# Designing a minibinder for a bacterial DUF4433 domain-containing protein

The target is a bacterial DUF4433 domain-containing protein.

Target sequence: MFHLSDAGDIARFVPRPSAYTADPVVWAIAPERIANYFAPRDCPRVCFRAGAESSASDVERFLGGDRAVVAIEAGWLERLRRGCLYRYAMPREGFVLQDEGAGYWVSHAPVTPLAVERVDDLATAIAAEGVTLRVLPSLWELHDEVKASSLVFSMIRMRNAVARVA

Starting binder sequence: QTLLEMMIRVFSAGRGAIILNVNGIQYTFDASSSKEQQRVFYEVLLRFASPRTIRKLMALLRELLDQLEDDDDSDDDDATITINV

Here is the predicted structure of the unmutated complex.
């Protein structure tokens, strides 16, 4: 499992307070969901895939032949292409699952990463995970439709999305 | 545990509710809920909601928490999530 950061020089991760947990934690991302996080922190995105209980009609309507989708606004595409993140390989020991759909795991103890790798061109990084990057002028129609669907989804930083069009 | 903490965080500001309907009985989780009411609601939720429903609820709550970073109270609509079991 991994931790993504803008900083490439972190020797040890110390648990930090979170609105999502009672106690301070170190966050890690499951390999199966890492593509949802290959983006600048503030990039709004609609992420979805089939789950075990997703209807066949929703799978066909939203995914077609795609394994999973990360949708961004057109205004963010250049920043994704030029984006850089550091991917820290995290030991499995001490991590417990926090949110299966989002791919989040947590540790309540400090963690020394096993390795670090610089990841450039985040659009290519998404594709390398077998995930389709979709580029739209606005995310809101897709956001509303996926949210009402039977798919597994994560809506990230939508407060930063362009305003809804009337 | 994480789910309950997120529910408390989202709705403690008085801006919405979760409504759980089980066999004709309605349970509500909102800012006016006592700690006992919150505990009962959570126990009923975990007992009767499917794993898919729990995952969807987590995703909805995570999006709402992400939105709470904005100090602006210009949101005209309260968030209401309804679960039928």
């Amino acid at each position: 499992m991994f931790h993504l950061s803008d900083a490439g020089d972190i020797a040890r991760f110390v648990p930090r307070p979170s609105a999502y947990t009672a106690d301070p934690v170190v966050w890690a991302i499951a390999p199966e969901r890492i593509a949802n996080y290959f983006a600048p922190r503030d990039c709004p995105r609609v992420c979805f895939r089939a789950g075990a209980e997703s209807s066949a009609s929703d799978v066909e309507r939203f995914l077609g032949g795609d394994r999973a989708v990360v949708a961004i606004e057109a205004g963010w595409l250049e920043r994704l292409r030029r984006g850089c993140l550091y991917r820290y390989a995290m030991p499995r020991e001490g991590f417990v699952l926090q949110d299966e759909g989002a791919g989040y795991w947590v540790s309540h103890a400090p963690v020394t990463p096993l390795a670090v790798e610089r990841v450039d061109d985040l659009a290519t990084a998404i594709a390398a995970e077998g995930v389709t990057l979709r580029v739209l002028p606005s995310l809101w129609e897709l956001h509303d439709e996926v949210k009402a669907s039977s798919l597994v989804f994560s809506m990230i930083r939508m407060r930063n999305a362009v305003a809804r069009v009337a | 545990q994480t789910l309950l903490e997120m529910m408390i965080r989202v709705f403690s500001a008085g801006r919405g509710a979760i409504i759980l309907n089980v066999n004709g009985i309605q349970y509500t989780f909102d800012a006016s809920s006592s700690k006992e009411q919150q505990r009962v609601f959570y126990e009923v939720l975990l007992r009767f909601a499917s794993p898919r429903t729990i995952r969807k609820l987590m995703a909805l709550l995570r999006e709402l928490l992400d939105q709470l970073e904005d100090d602006d109270d210009s949101d005209d609509d309260d968030a209401t999530i309804t679960i039928n079991v």

All structures and outcomes here are computed predictions, and none has been confirmed by experiment.

## 1. L65->G, D66->Y and E69->N

What happens when the binder's helix 3 takes L65->G, D66->Y and E69->N together?

Result: The candidate is predicted to bind much more weakly, so the starting design remains the template, the design on which new changes are made. Binder L65 originally rests against target Y20, D66 forms a salt bridge and a backbone hydrogen bond with target R157, and E69 has no stable partner. The candidate cannot be placed reliably on the target. Losing the acid beside R157 may contribute, as may a helix-loosening glycine.

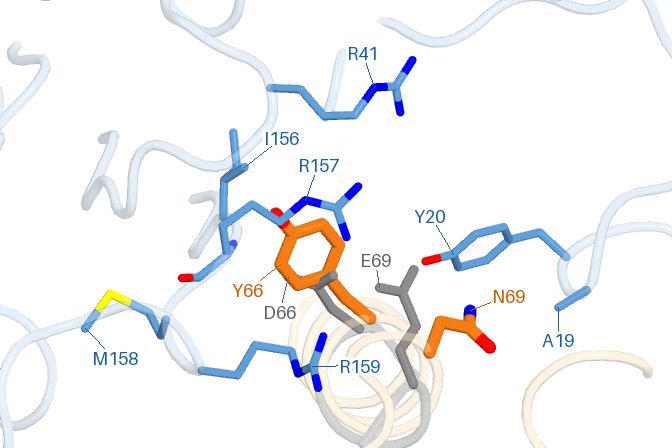
D66->Y and E69->N, overlaid on the template's pose near target Y20, R157 and R159, with old side chains gray, new ones orange and target residues blue. In every panel, a dashed line is a polar contact in that particular model; the text counts only contacts that most of the models share.

## 2. L65->A

How does the binder respond to L65->A alone?

Result: Predicted binding is essentially unchanged, and the template stays. Alanine still touches target Y20 as leucine does, which suggests that a small nonpolar side chain is enough here.

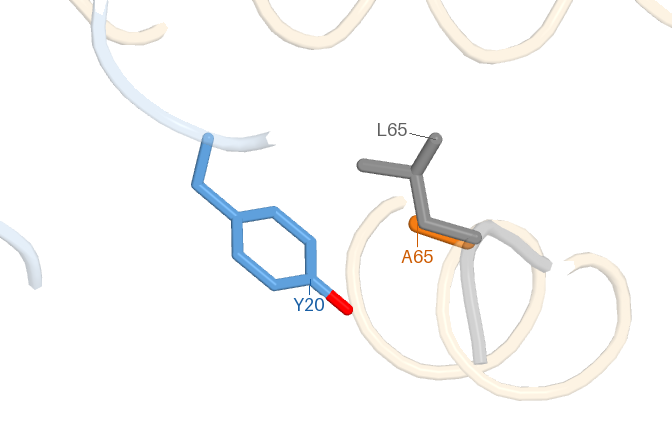
L65->A beside target Y20.

## 3. T2->I, K56->S and D70->E

What follows from T2->I in helix 1, K56->S in helix 3 and D70->E in the next loop?

Result: Much weaker binding is predicted, and the changes are dropped. In the template, binder T2 lies against target Q98, and D70 only grazes target R159. Binder K56 lies along target F153 and hydrogen-bonds to the backbone of target K147 and S149. The candidate has no dependable bound arrangement. Serine is probably too short to replace lysine, though any of the changes could be responsible.

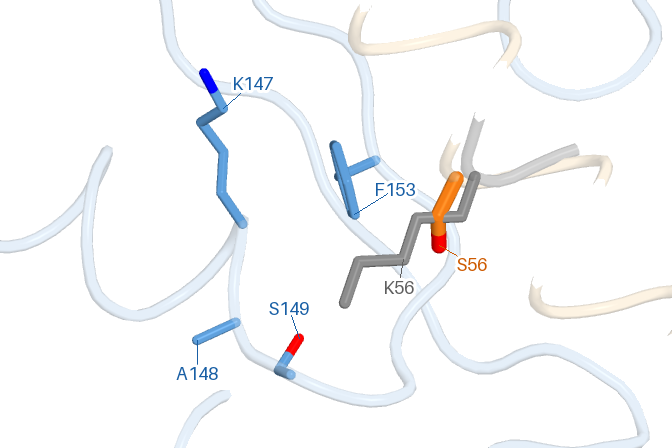
K56->S near target K147, S149 and F153.

## 4. T2->P

What does T2->P do at the start of the binder's helix 1?

Result: This candidate is predicted to bind much more tightly and becomes the template. Proline keeps threonine's contact with target Q98. Elsewhere, binder M58 now meets Q98 too, and binder R55 settles against target G101 and V152. Proline is well suited to a helix's first turn, and its rigid ring may help seat the binder.

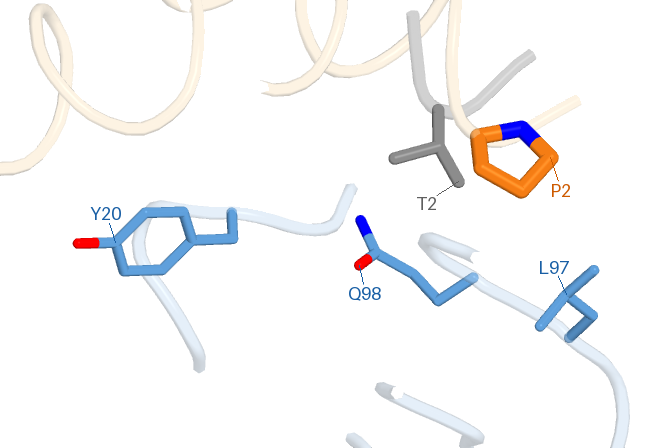
T2->P with target Y20, L97 and Q98.

## 5. A59->P

How does A59->P fare within the binder's helix 3?

Result: The prediction is weaker binding, so alanine stays. Either residue touches target F153, but the surroundings shift: binder R55 leaves target G101 for a salt bridge with target E53, and binder R52 no longer lies against E53. Proline lacks the backbone NH needed in mid-helix, so it may distort this part of the interface.

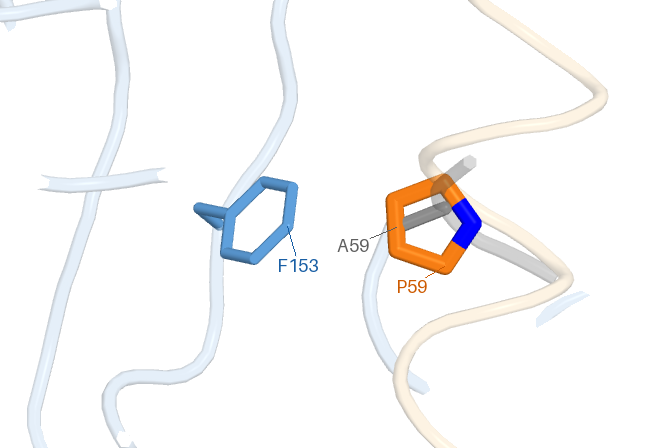
A59->P beside target F153.

## 6. L60->A

What is the effect of L60->A, one step along the same helix?

Result: The candidate is expected to bind much more weakly and is set aside. Binder L60 nestles against target F153 and K147, whereas alanine holds no lasting contact. The aromatic ring and lysine's hydrocarbon stem offer a nonpolar surface that a methyl group seems too short to cover.

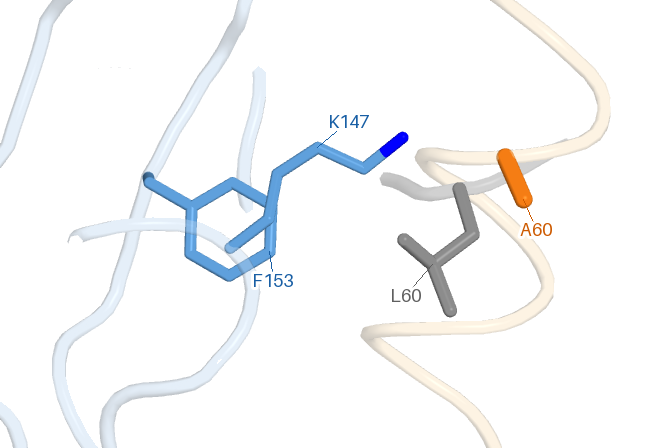
L60->A near target K147 and F153.

## 7. Q67->E

Does adding a negative charge to helix 3 with Q67->E matter?

Result: Predicted binding hardly moves, and the template is retained. Binder Q67 only brushes target R159, and glutamate finds no regular partner. The salt bridge from binder D70 to R159 also disappears, suggesting that this edge of the interface is forgiving.

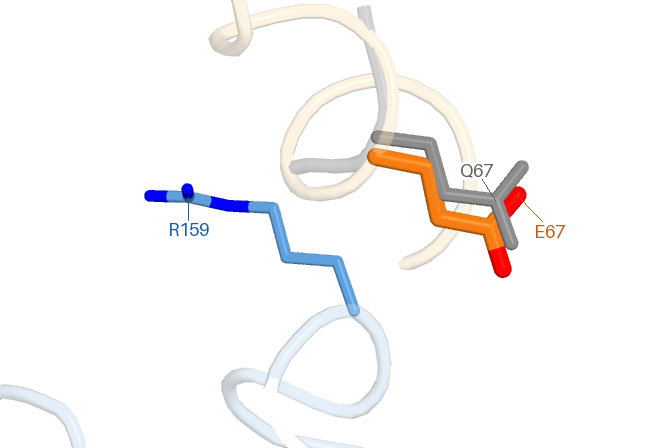
Q67->E near target R159.

## 8. M6->R

What comes of M6->R in the binder's helix 1?

Result: Binding is predicted to be weaker, so methionine is kept. Binder M6 rests on target Y20, while arginine instead hydrogen-bonds to target Q98 and forms a salt bridge with target D99. Meanwhile binder M58 loses Q98, and binder R55 loses target G101 and V152. The new polar bonds apparently fail to repay the lost packing, perhaps because binder R62 already engages Q98 and D99.

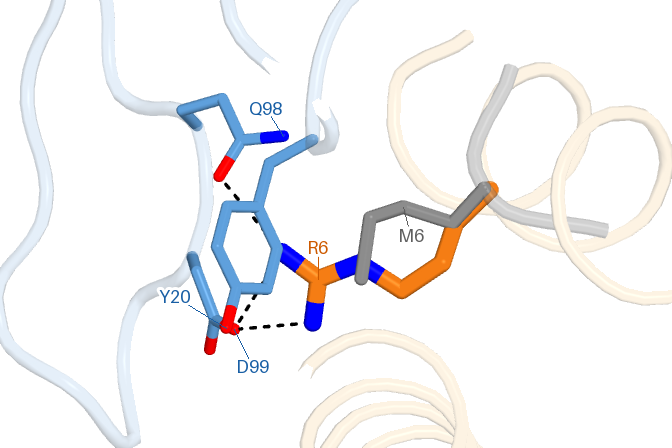
M6->R among target Y20, Q98 and D99.

## 9. E63->R

How does reversing a charge in helix 3 with E63->R play out?

Result: The candidate is predicted to bind much more weakly, and the change is discarded. Binder E63 forms a salt bridge with target K147, hydrogen-bonds to target H143 and lies against target M155. With arginine, no trustworthy docking emerges. A likely reason is that a larger, positive side chain now faces K147 where an acid fitted.

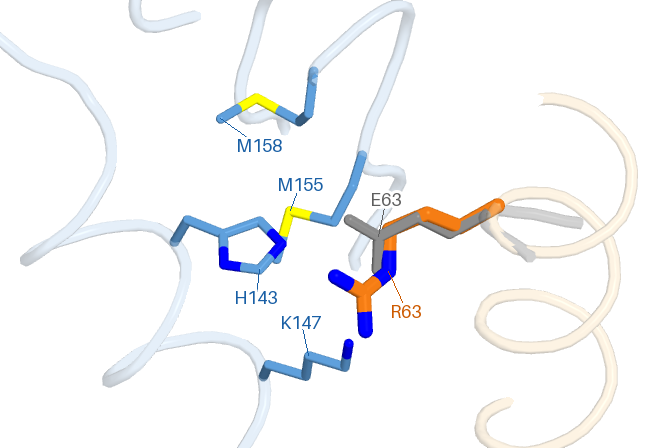
E63->R, overlaid on the template's pose near target H143, K147 and M155.

## 10. R62->K

What happens with R62->K, which preserves the charge at this helix 3 position?

Result: Predicted binding is much weaker, so arginine remains. Binder R62 fits against target Y20, D99 and Y104, with a hydrogen bond to target Q98 and a salt bridge to D99. Lysine keeps all of this except the Y104 contact, while binder R55 and M58 lose packing nearby. Charge alone seems insufficient, and arginine's broad, flat tip may fit better among the tyrosines.

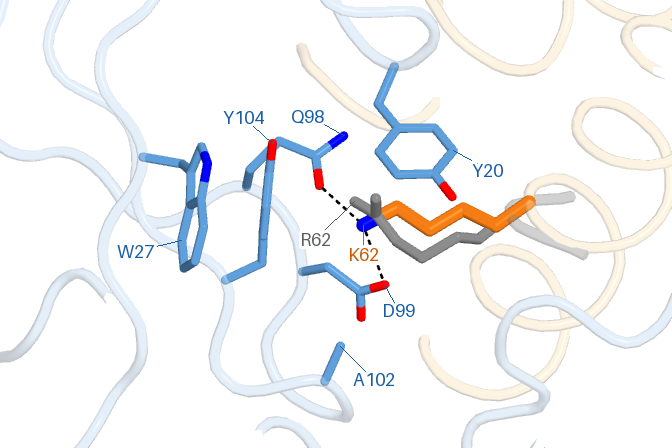
R62->K among target Y20, Q98, D99 and Y104.

## 11. M6->L, R62->Y and D70->E

How does the binder fare with M6->L, R62->Y and D70->E combined?

Result: The candidate is predicted to bind much more weakly, leaving the template as it is. Tyrosine at binder position 62 still touches target Y20, D99 and Y104, but lacks arginine's hydrogen bond and salt bridge. Binder L6 only skims Y20, and binder E70 loses the salt bridge that D70 makes with target R159. The blame cannot be divided, but this and the lysine candidate fit the idea that position 62 needs both arginine's shape and its charge.

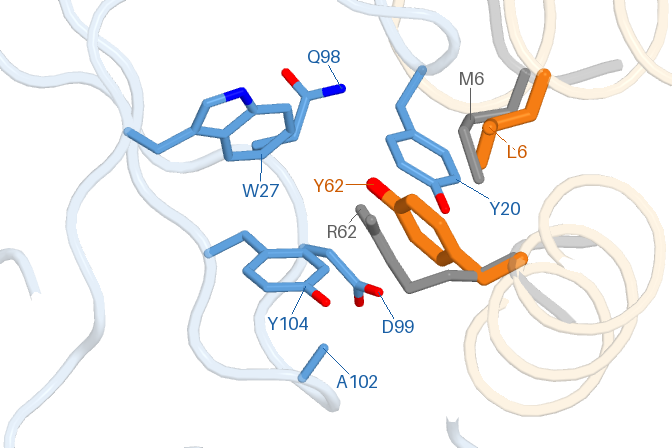
R62->Y and M6->L near target Y20, Q98, D99 and Y104.

## 12. Q67->E, D71->G and A79->W

What if Q67->E is joined by D71->G in the following loop and A79->W in strand 3?

Result: No real difference in binding is predicted, and none of the changes is kept. Binder position 67 grazes target R159 with either side chain. Positions 71 and 79 have no consistent target contact before or after, which probably explains the tolerance of such different sizes.

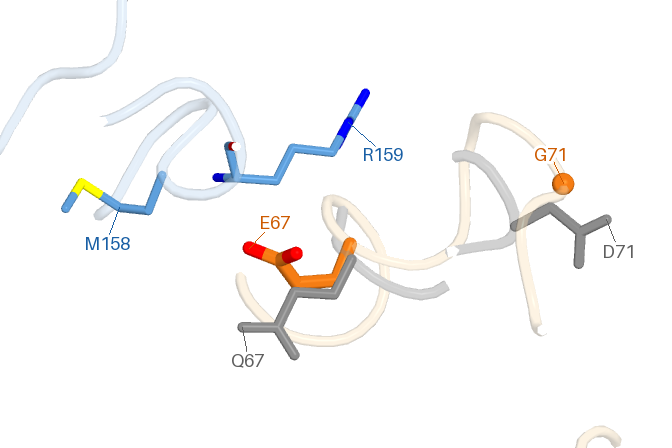
Q67->E and D71->G near target M158 and R159.

## 13. Q26->E, R52->L and D75->S

What do Q26->E in strand 2, R52->L in helix 3 and the loop change D75->S do together?

Result: Tighter binding is predicted, and this candidate becomes the template with all three changes. Binder R52 has a salt bridge and a backbone hydrogen bond with target E53. Leucine gives these up and lies against target E53 and S150. Binder P51 now touches E53, and binder R55 leaves target G101 and hydrogen-bonds to the backbone of target S150 and L151.

Binder positions 26 and 75 stay out of steady contact. A closer fit around leucine is therefore a plausible explanation, although R52->L is never tested alone.

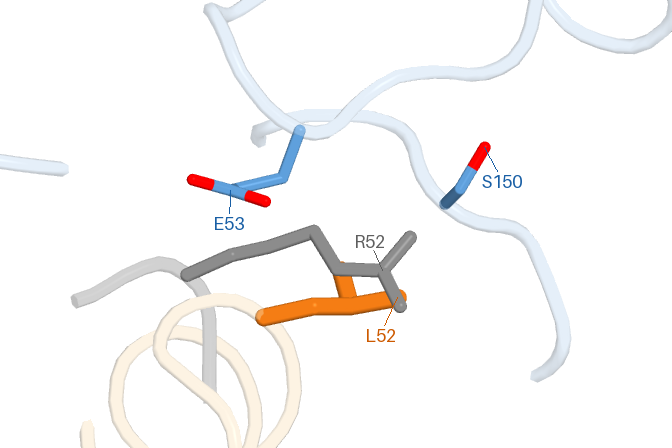
R52->L beside target E53 and S150.

## 14. A79->W

What does A79->W do by itself in the binder's strand 3?

Result: The candidate is predicted to bind about as tightly as the template, which stays. Neither residue engages the target. Binder L60 loses its contact with target F153, and binder D66 and D70 lose bonds to target R159, without evident cost.

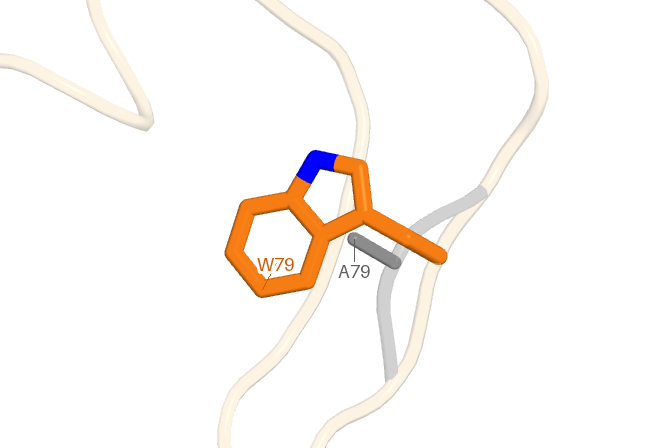
A79->W, with no target residue close enough to be drawn.

## 15. D78->P

Does D78->P, in the loop before strand 3, make a difference?

Result: Predicted binding holds level, and the change is not adopted. This binder position has no steady contact with either residue, and loops often accommodate proline. Binder L60 again slips from target F153, so that contact alone may not explain the value of leucine there.

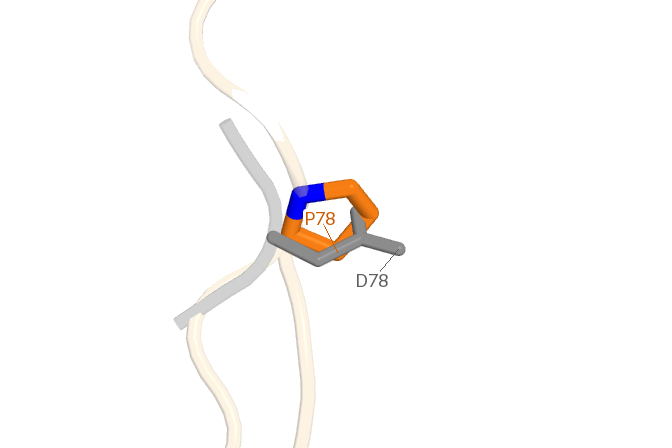
D78->P, with no target residue close enough to be drawn.

## 16. I25->K, R47->E and R55->S

What follows from I25->K in strand 2, R47->E in helix 2 and R55->S in helix 3?

Result: This candidate is predicted to bind more weakly and is not carried forward. Binder R55 hydrogen-bonds to the backbone of target S150 and L151 and rests against target V152, and serine keeps none of this. Lost reach is a likely cause. Binder positions 25 and 47 engage the target in neither design, but their changes could affect the binder's own fold.

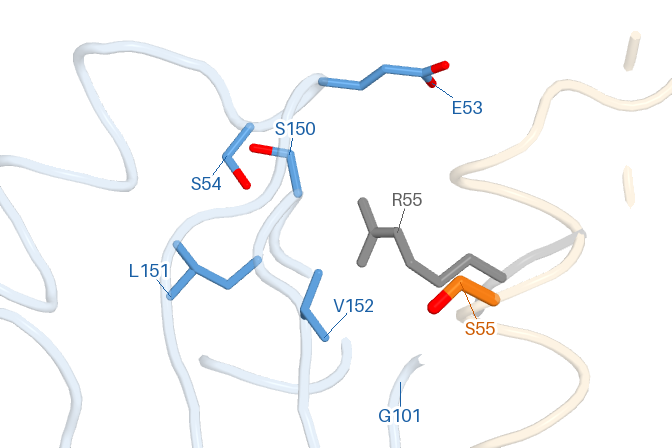
R55->S near target S150, L151 and V152.

## 17. L64->F, D76->V and D78->P

How does the binder respond to L64->F in helix 3 with the loop changes D76->V and D78->P?

Result: Binding is predicted to stay much the same, and the template stands. None of these binder positions holds a target contact before or after, so the added nonpolar surface appears to go unused.

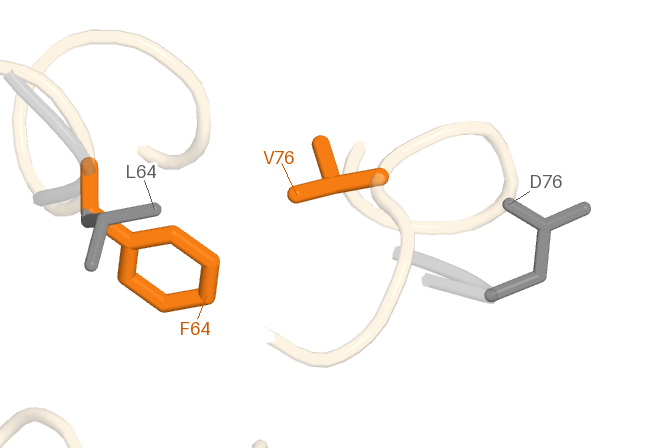
L64->F and D76->V, with no target residue close enough to be drawn.

## What the predictions favor

The best design is candidate 13, which carries T2->P, Q26->E, R52->L and D75->S and is predicted to bind much more tightly than the starting design.

Final binder sequence: QPLLEMMIRVFSAGRGAIILNVNGIEYTFDASSSKEQQRVFYEVLLRFASPLTIRKLMALLRELLDQLEDDDDSSDDDATITINV

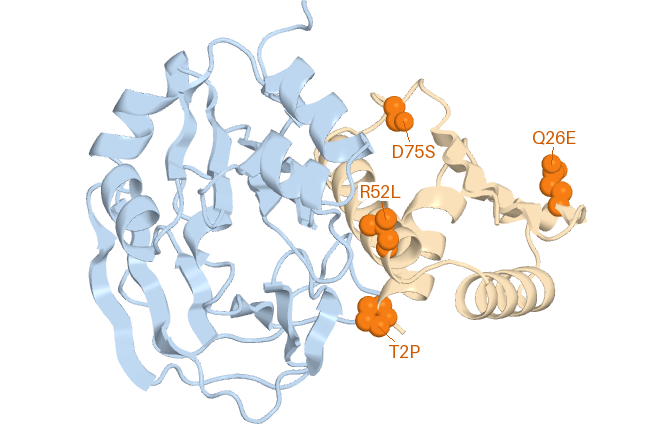
The final complex, with the target pale blue, the binder pale orange and side chains that differ from the start as orange spheres.

The binder's helix 3 carries most of the modelled interface. The clearest preferences are for arginine at 62 among target Y20, Q98, D99 and Y104, glutamate at 63 facing target H143 and K147, and leucine's nonpolar bulk at 60 beside target K147 and F153. Alanine at 59 suits target F153, and either leucine or alanine serves at 65.

Evidence from combined changes is less certain. It favors leucine at binder position 52, long basic side chains at 55 and 56 that reach the target backbone from K147 to L151, and aspartate at 66 facing target R157. Binder E69 and D70 also pair with target R157 and R159 in the final model, though the D70 bridge appears dispensable.

In helix 1, the predictions favor proline at 2 beside target Q98 and methionine at 6 against target Y20. They argue against proline at 59, shrinking 60, a positive charge at 6 or 63, and replacing R62 even with lysine. The changes tried at binder positions 64, 67, 71, 76, 78 and 79 offer no clear predicted gain.